The binder covers a patch of β-strands on a TNase-like domain-containing protein from Bacillaceae, along with nearby loops and the edge of a helix. Nonpolar side chains lie here among threonines, a histidine and several acidic residues.

Target sequence: MNGRIILAAVILTGCQSGEEEKRSYEPPFELNTYEERMEQEEVRTAVVTHIVDGDTFDAVIEGSGEERIRPYMIDAPEICHAHDPPSCKPESWGDEASRFAEETLLGETVYLEPDETPVDPYGRTLAYVYLEDGTMYQELLLALGFAEMNVYPPDDRYERELNEVEQKAKELKIGMWE

Starting binder, a 64-residue minibinder: MDLEEEFEKLREKMRERFQQMIKVLNNTSDSPEFREEVIKAIKRRLERFLEDFEEFAKKEEKRQ

Modelled complex:
């Protein structure tokens, strides 16, 4: 089961279900849903326009413009960017996390919930990121082993929930925990 | 520097950027409230691509 999910997230084939451009994900276990949180006044609606890597993307915010978004409380493996030194070495699973972000987020509507710190020192907008079906993107990354917990108090509203997801991914040896 | 490698890098960069832009346009075709700002974001990425293409063209002129 777990190997099939990871393989489907990384491999595009014409042999299985047809389309090279199709990607699918199936969380290896049930995740929380956050419909009530998505309806809160402080939550902003956005459309994702560009993927930087697994934990950084650009989105057009309703009533505003394009902002760079960094999901709270997780850290995805690094990939090498165009401006990095030639000695840059990508971390394992970085390309997988980035491809997952592209398949999951690019062009999709997302809902951005702030915590205590709305913008980081680099000018990126910090958010809990919800998909239209109520799933939190951070939970998806953790469940698939494409990210690990990275908590900076006081921005820790869902620390218990996210820790439980990461712990289960570790116990099941999913993604980077294999 | 190998001219074939530079051309291949440009081709792949073009393919990647256009595929991403097409996906955004396809997925937001029914979202008129975002359309203007999505077009601006796409225009900004196209402008960045043109800058990269101009740099590549300058290198090709000097090789000739």
């Amino acid at each position: 089961m777990n190997g099939r999910i990871i393989l489907a997230a990384v491999i595009l084939t014409g042999c299985q279900s047809g389309e090279e451009e199709k990607r699918s994900y199936e969380p290896p276990f049930e995740l929380n849903t956050y419909e009530e949180r998505m309806e809160q006044e402080e939550v902003r609606t956005a459309v994702v326009t560009h993927i930087v890597d697994g934990d950084t993307f650009d989105a057009v915010i309703e009533g505003s413009g394009e902002e760079r978004i960094r999901p709270y409380m997780i850290d995805a493996p690094e990939i090498c960017h165009a401006h990095d030194p030639p000695s840059c070495k990508p971390e394992s699973w970085g390309d997988e996390a980035s491809r997952f972000a592209e398949e999951t987020l690019l062009g999709e509507t997302v809902y951005l919930e702030p915590d205590e710190t709305p913008v980081d020192p680099y000018g990126r907008t910090l958010a809990y990121v919800y998909l239209e079906d109520g799933t939190m993107y951070q939970e998806l990354l953790l469940a698939l082993g494409f990210a690990e917990m990275n908590v900076y108090p006081p921005d820790d509203r869902y620390e218990r929930e996210l820790n439980e997801v990461e712990q289960k991914a570790k116990e099941l040896k999913i993604g980077m925990w294999e | 520097m190998d001219l074939e490698e530079e051309f291949e890098k440009l081709r792949e960069k073009m393919r990647e950027r256009f595929q991403q832009m097409i996906k955004v346009l396809n997925n937001t075709s029914d979202s008129p409230e975002f359309r203007e700002e999505v077009i601006k974001a796409i225009k900004r990425r196209l402008e960045r691509f043109l800058e990269d293409f101009e740099e590549f063209a300058k290198k090709e002129e000097k090789r000739q």

All structures and binding effects here are model predictions, not experimental findings.

The binder's first helix lies against target L106. On its second helix, F34 rests on the strand around target V47, while R44 and R45 form salt bridges with target E66. All substitutions are in the binder.

## Round 1: Q20A, F34D, V38A

With Q20A, F34D and V38A, recognition of the target is predicted to deteriorate. No reliable pose emerges. Q20A removes a hydrogen bond to target H50, and F34D puts a charge where a ring covered target A46 and V47. The latter looks costly, but the substitutions are not separated.

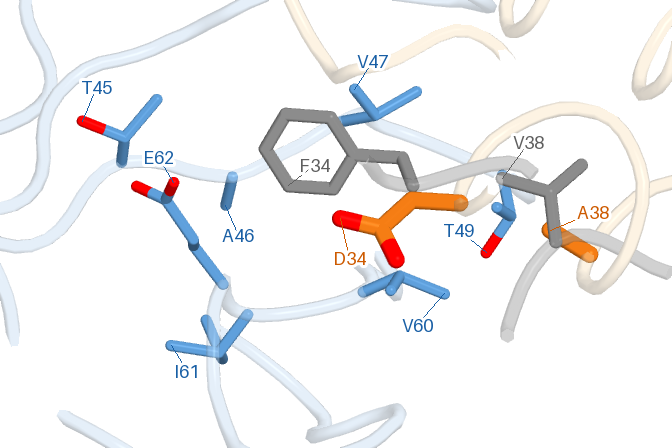
F34D and V38A laid onto the earlier pose near target V47 and V60, with old side chains gray, new ones orange and target residues blue. In every panel, a dashed line is a polar contact in that particular model; the discussion ignores those that don't recur across predictions.

## Round 2: R45Y

R45Y likely makes a poorer binder than the starting design. Arginine lay against target H50 and paired with D58 and E66. Tyrosine cannot form those salt bridges and may fit poorly, though the pose is too uncertain to tell.

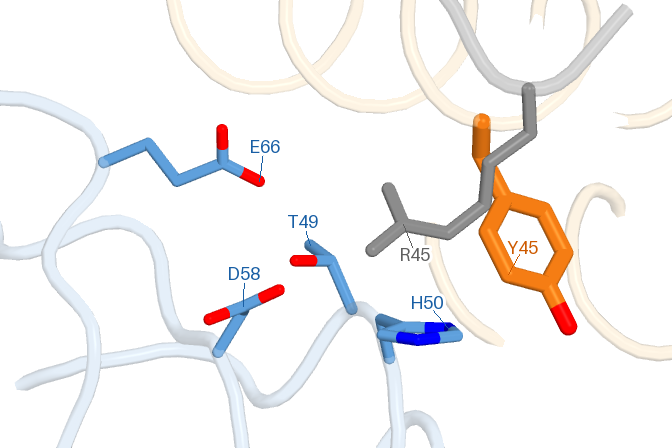
R45Y beside target H50, D58 and E66.

## Round 3: P32E, V38A

All told, the P32E/V38A variant is predicted to bind about as well as the start. Position 32 makes no lasting contact either way. V38 only grazed the target, and alanine still brushes target V60 in a shifted pose, suggesting little depends on this valine.

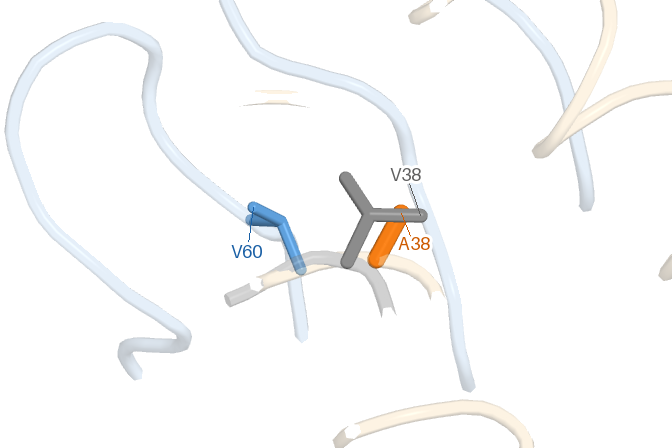
V38A near target V60, with the old binder laid onto the new pose.

## Round 4: Q20Y, T28Y, V38L

Under Q20Y, T28Y and V38L, the modelled interface becomes weaker. All three enlarge side chains facing the target, at L106, G107 and V47 respectively. Crowding is plausible, but without a dependable pose the cause stays open.

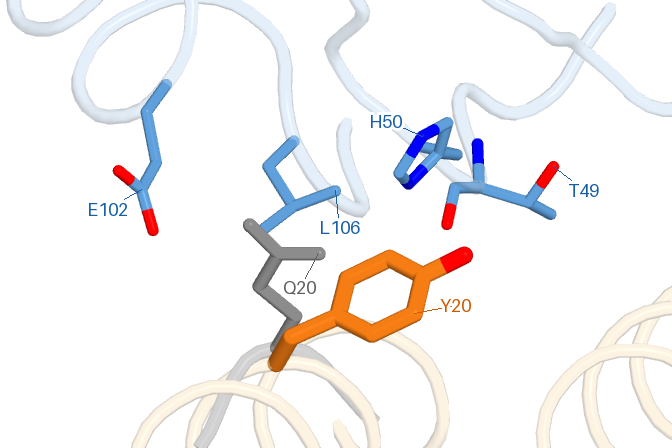
Q20Y laid onto the earlier pose near target H50 and L106.

## Round 5: F34Y

Should F34Y be made, recognition is expected to deteriorate. Phenylalanine sat against target T45, A46, V47 and E62, and the variant finds no convincing placement. This particular arrangement may not accommodate the added hydroxyl.

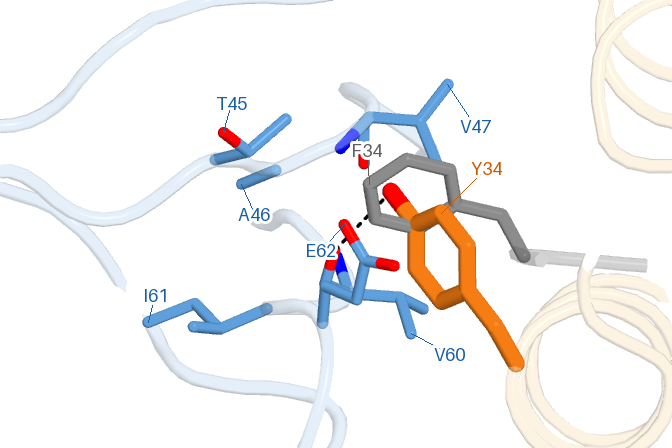
F34Y beside target T45, A46, V47 and E62.

## Round 6: R17Y, R45H

R17Y with R45H likely gives a better binder than the start. R17 had no stable contact, whereas tyrosine lies against target T49 and L106 and hydrogen-bonds to the T49 backbone. H45 gives up arginine's salt bridges but nestles among target T49, H50, D58 and E66, hydrogen-bonding to E66. Its compact polar ring may fit better than the tyrosine tried there. Either substitution could explain the gain, and both carry forward.

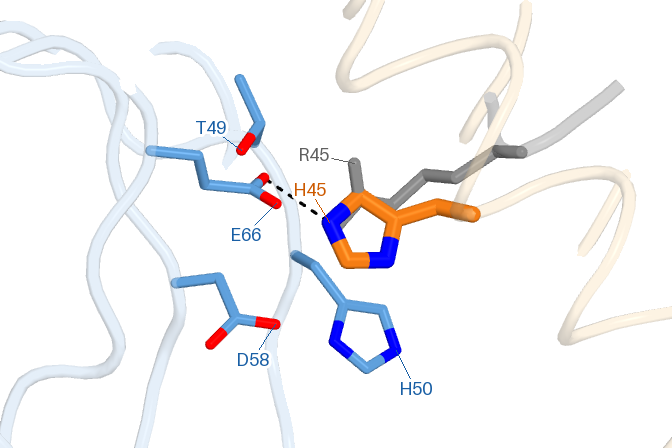
R45H among target T49, H50, D58 and E66.

## Round 7: F34Y, F56Y

The F34Y/F56Y variant is predicted to bind much like the best design so far. Y34 keeps the ring's contacts and adds hydrogen bonds to the backbone of target V47 and V60, while position 56 stays uninvolved. Unlike in round 5, the hydroxyl is tolerated, perhaps because round 6 shifted the pose. Neither substitution is kept.

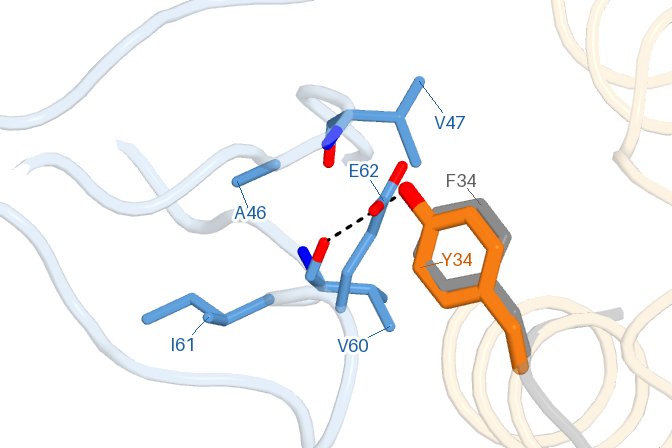
F34Y beside target V47, V60 and E62.

## Round 8: E55D

Under E55D, the computed interface is neither stronger nor weaker. The shorter acid still touches target A82 and also meets H83, apparently a peripheral contact of little value.

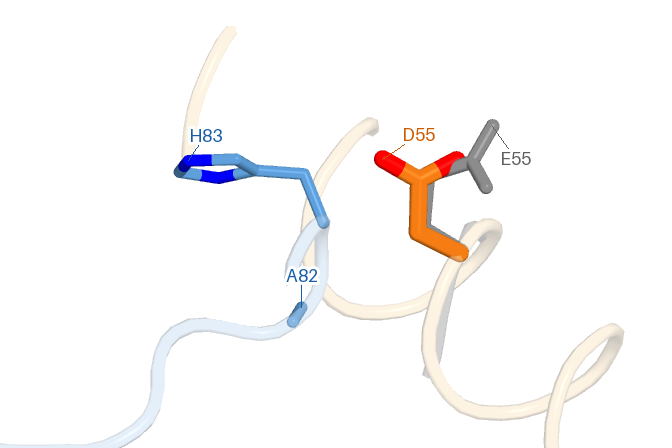
E55D beside target A82 and H83.

## Round 9: E16L, E55K

With E16L and E55K, predicted recognition continues essentially unaltered. L16 only skims target E102 and L106, and K55 leaves target A82. As the pose moves, binder Y17 trades packing on target T49 for a hydrogen bond to H50, so gains and losses may cancel.

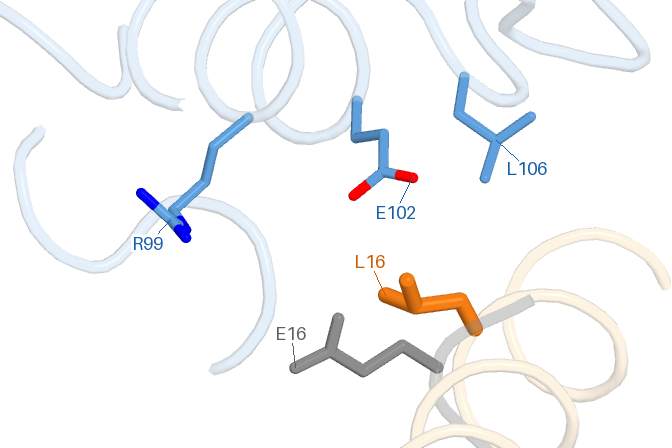
E16L near target R99, E102 and L106.

## Round 10: Q20Y, D52G

Q20Y with D52G is likely poorer than the best design so far. Y20 reaches beyond target L106 to G107 and the T49 backbone, while binder Y17 loses its hold on T49 and L106. The tyrosines may compete for one site. Glycine also drops the contact with target A82 and could loosen the helix.

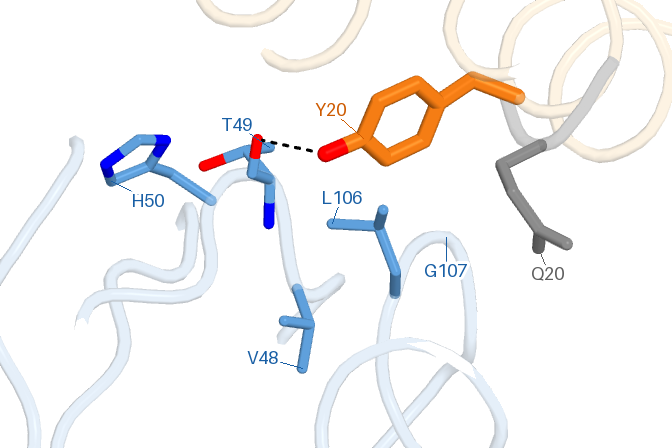
Q20Y near target T49, L106 and G107, with the old binder laid onto the new pose.

## Round 11: D30L

The D30L variant is predicted to bind far more strongly than the best design so far. The loop aspartate had no steady partner, whereas leucine settles against target V47. Replacing a charge with a nonpolar group beside this valine, on an otherwise acidic surface, plausibly helps. The pose also shifts, bringing binder K23 to target L106 and G107 and taking Y17 off T49 and L106. D30L carries forward.

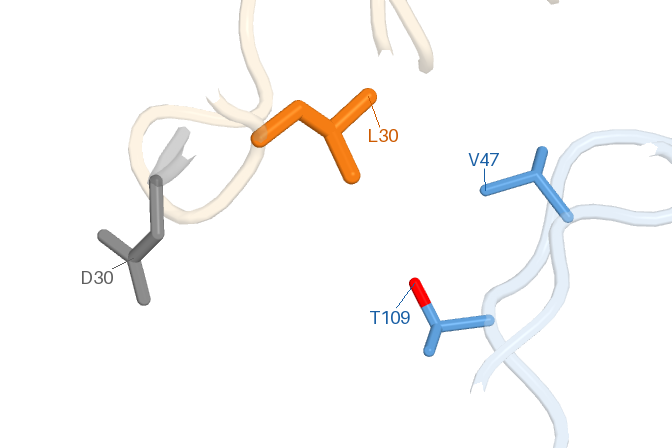
D30L near target V47 and T109, with the old binder laid onto the new pose.

## Round 12: Q20A, I42L, R48E

Under Q20A, I42L and R48E, the modelled interface becomes stronger. A20 and L42 keep their predecessors' contacts with target L106 and T49, and position 48 has no steady partner. In the shifted pose, binder Y17 hydrogen-bonds to target H50 and the T49 backbone, and binder K13 pairs with target E102, although L30 leaves target V47. Alanine may make room for Y17, but no substitution is isolated. All three carry forward.

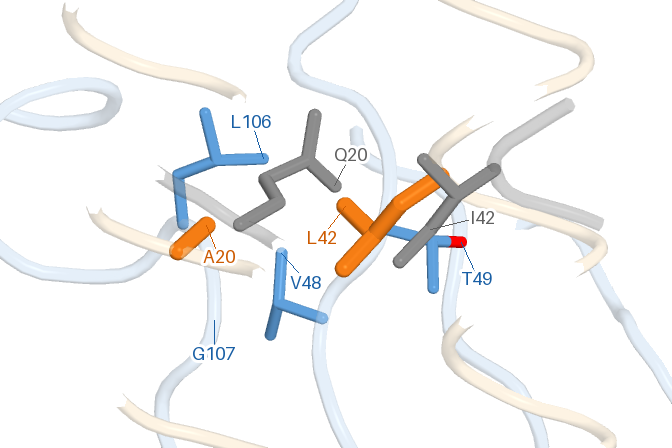
Q20A and I42L near target T49 and L106.

## Round 13: E16Q, V24L

Should E16Q and V24L be made, recognition is expected to deteriorate. Glutamine removes a like-charge approach to target E102 and hydrogen-bonds to H50, I51 and E102. However, position 24 loses target G107, binder Y17 loses its hydrogen bonds, and the K13 salt bridge breaks. These losses seem to outweigh the local gain.

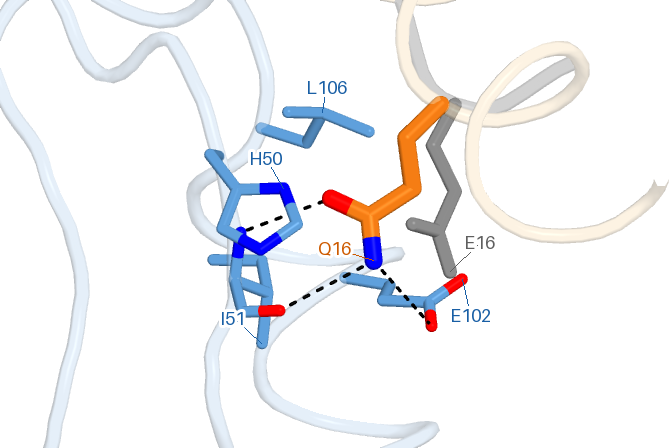
E16Q near target H50, I51 and E102, with the old binder laid onto the new pose.

## Round 14: Y17T, K23H

Y17T with K23H is likely poorer than the best design so far. Threonine, probably too short, makes none of tyrosine's contacts with target T49, H50 and L106. Histidine replaces lysine's salt bridge to target E108 with a hydrogen bond. Either change could account for the decline.

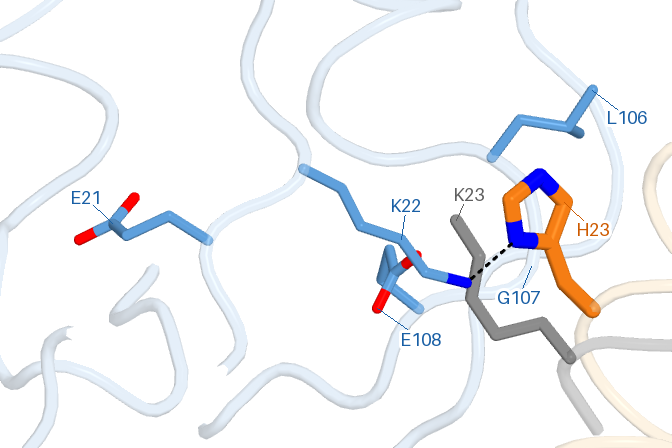
K23H near target G107 and E108.

## Round 15: E12W, K23Y, L42K

All told, the E12W/K23Y/L42K variant is predicted to bind far more weakly. W12 finds no partner, and Y23 trades the salt bridge with target E108 for packing on L106 and G107. K42 brings a charge against target T49 and bonds to its backbone, while binder Y17 and K13 lose their polar contacts. The cause cannot be narrowed to one substitution.

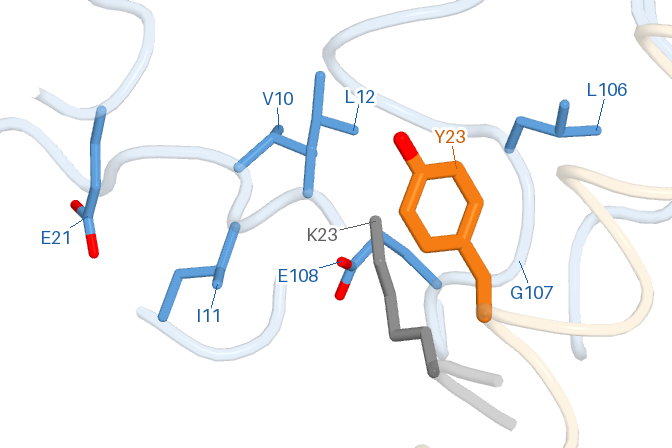
K23Y near target L106, G107 and E108.

## Round 16: I22Q

Under I22Q, the computed interface stays about as strong. Neither side chain engages the target, which probably explains the tolerance.

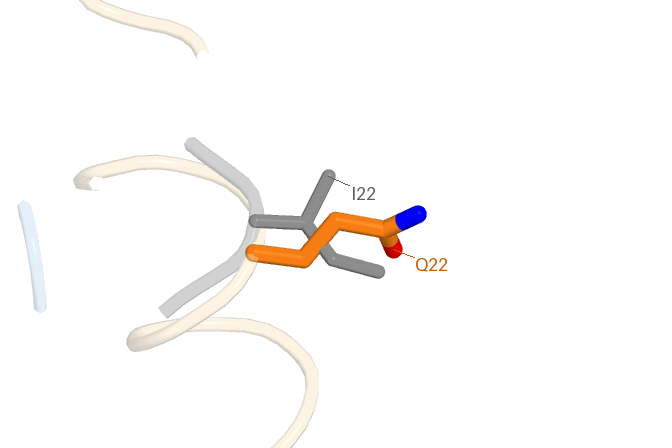
I22Q, with no target residue close enough to be drawn.

## Round 17: L42Y

With L42Y, recognition is predicted to continue largely unaltered. Tyrosine stays on target T49, reaches L106 and hydrogen-bonds to the backbone of V48 and G107. Binder Y17 and N27 lose hydrogen bonds to target T49 and T109, possibly offsetting this. L42 stays.

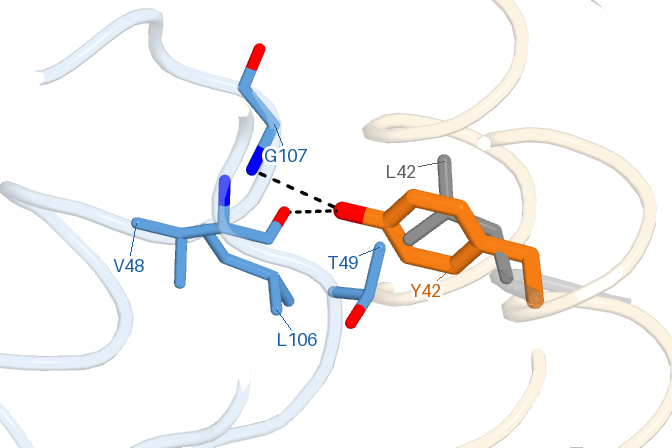
L42Y among target V48, T49, L106 and G107.

## What the target wants

The best design overall comes from round 12. It carries R17Y, Q20A, D30L, I42L, R45H and R48E, and is predicted to bind far better than the start, in a confidently modelled pose.

Final binder: MDLEEEFEKLREKMREYFQAMIKVLNNTSLSPEFREEVIKALKRHLEEFLEDFEEFAKKEEKRQ

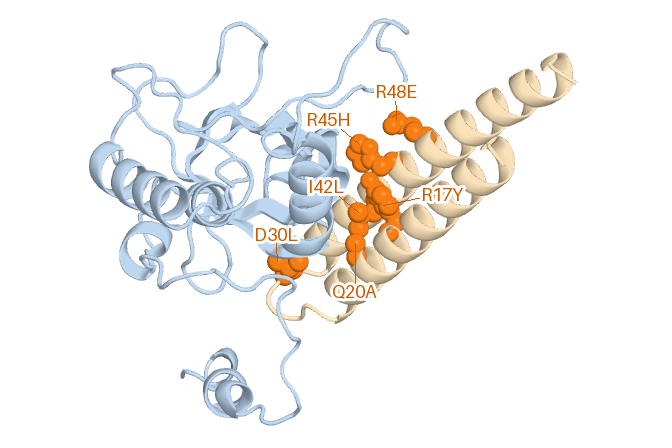
The final complex, with the target pale blue, the binder pale orange and side chains that differ from the start as orange spheres.

The predictions favor nonpolar cover for the target's strands: binder F34 and V38 over target V47 and V60, and binder A41 and L42 over target T49. Leucine at binder position 30 gives the clearest single gain, although its contact with target V47 does not persist in the final pose.

Near target T49, H50 and L106, they favor tyrosine at binder position 17 beside a small residue at 20, with histidine at 45 reaching target H50 and E66. These preferences come from combined substitutions. Around the rim, binder K13, K23 and R44 supply positive partners for target E102, E108 and E66.

The predictions argue against tyrosine at binder position 45 and, less certainly, against bulk at 20, charge at 34 or 42, and replacing Y17 or K23. Tyrosine at 34 is tolerated only in some backgrounds, and changes at 22, 32, 55 and 56 offer little. Extra hydrogen bonds bring no predicted benefit in rounds 7, 13 and 17, so each new contact needs weighing against what shifts around it.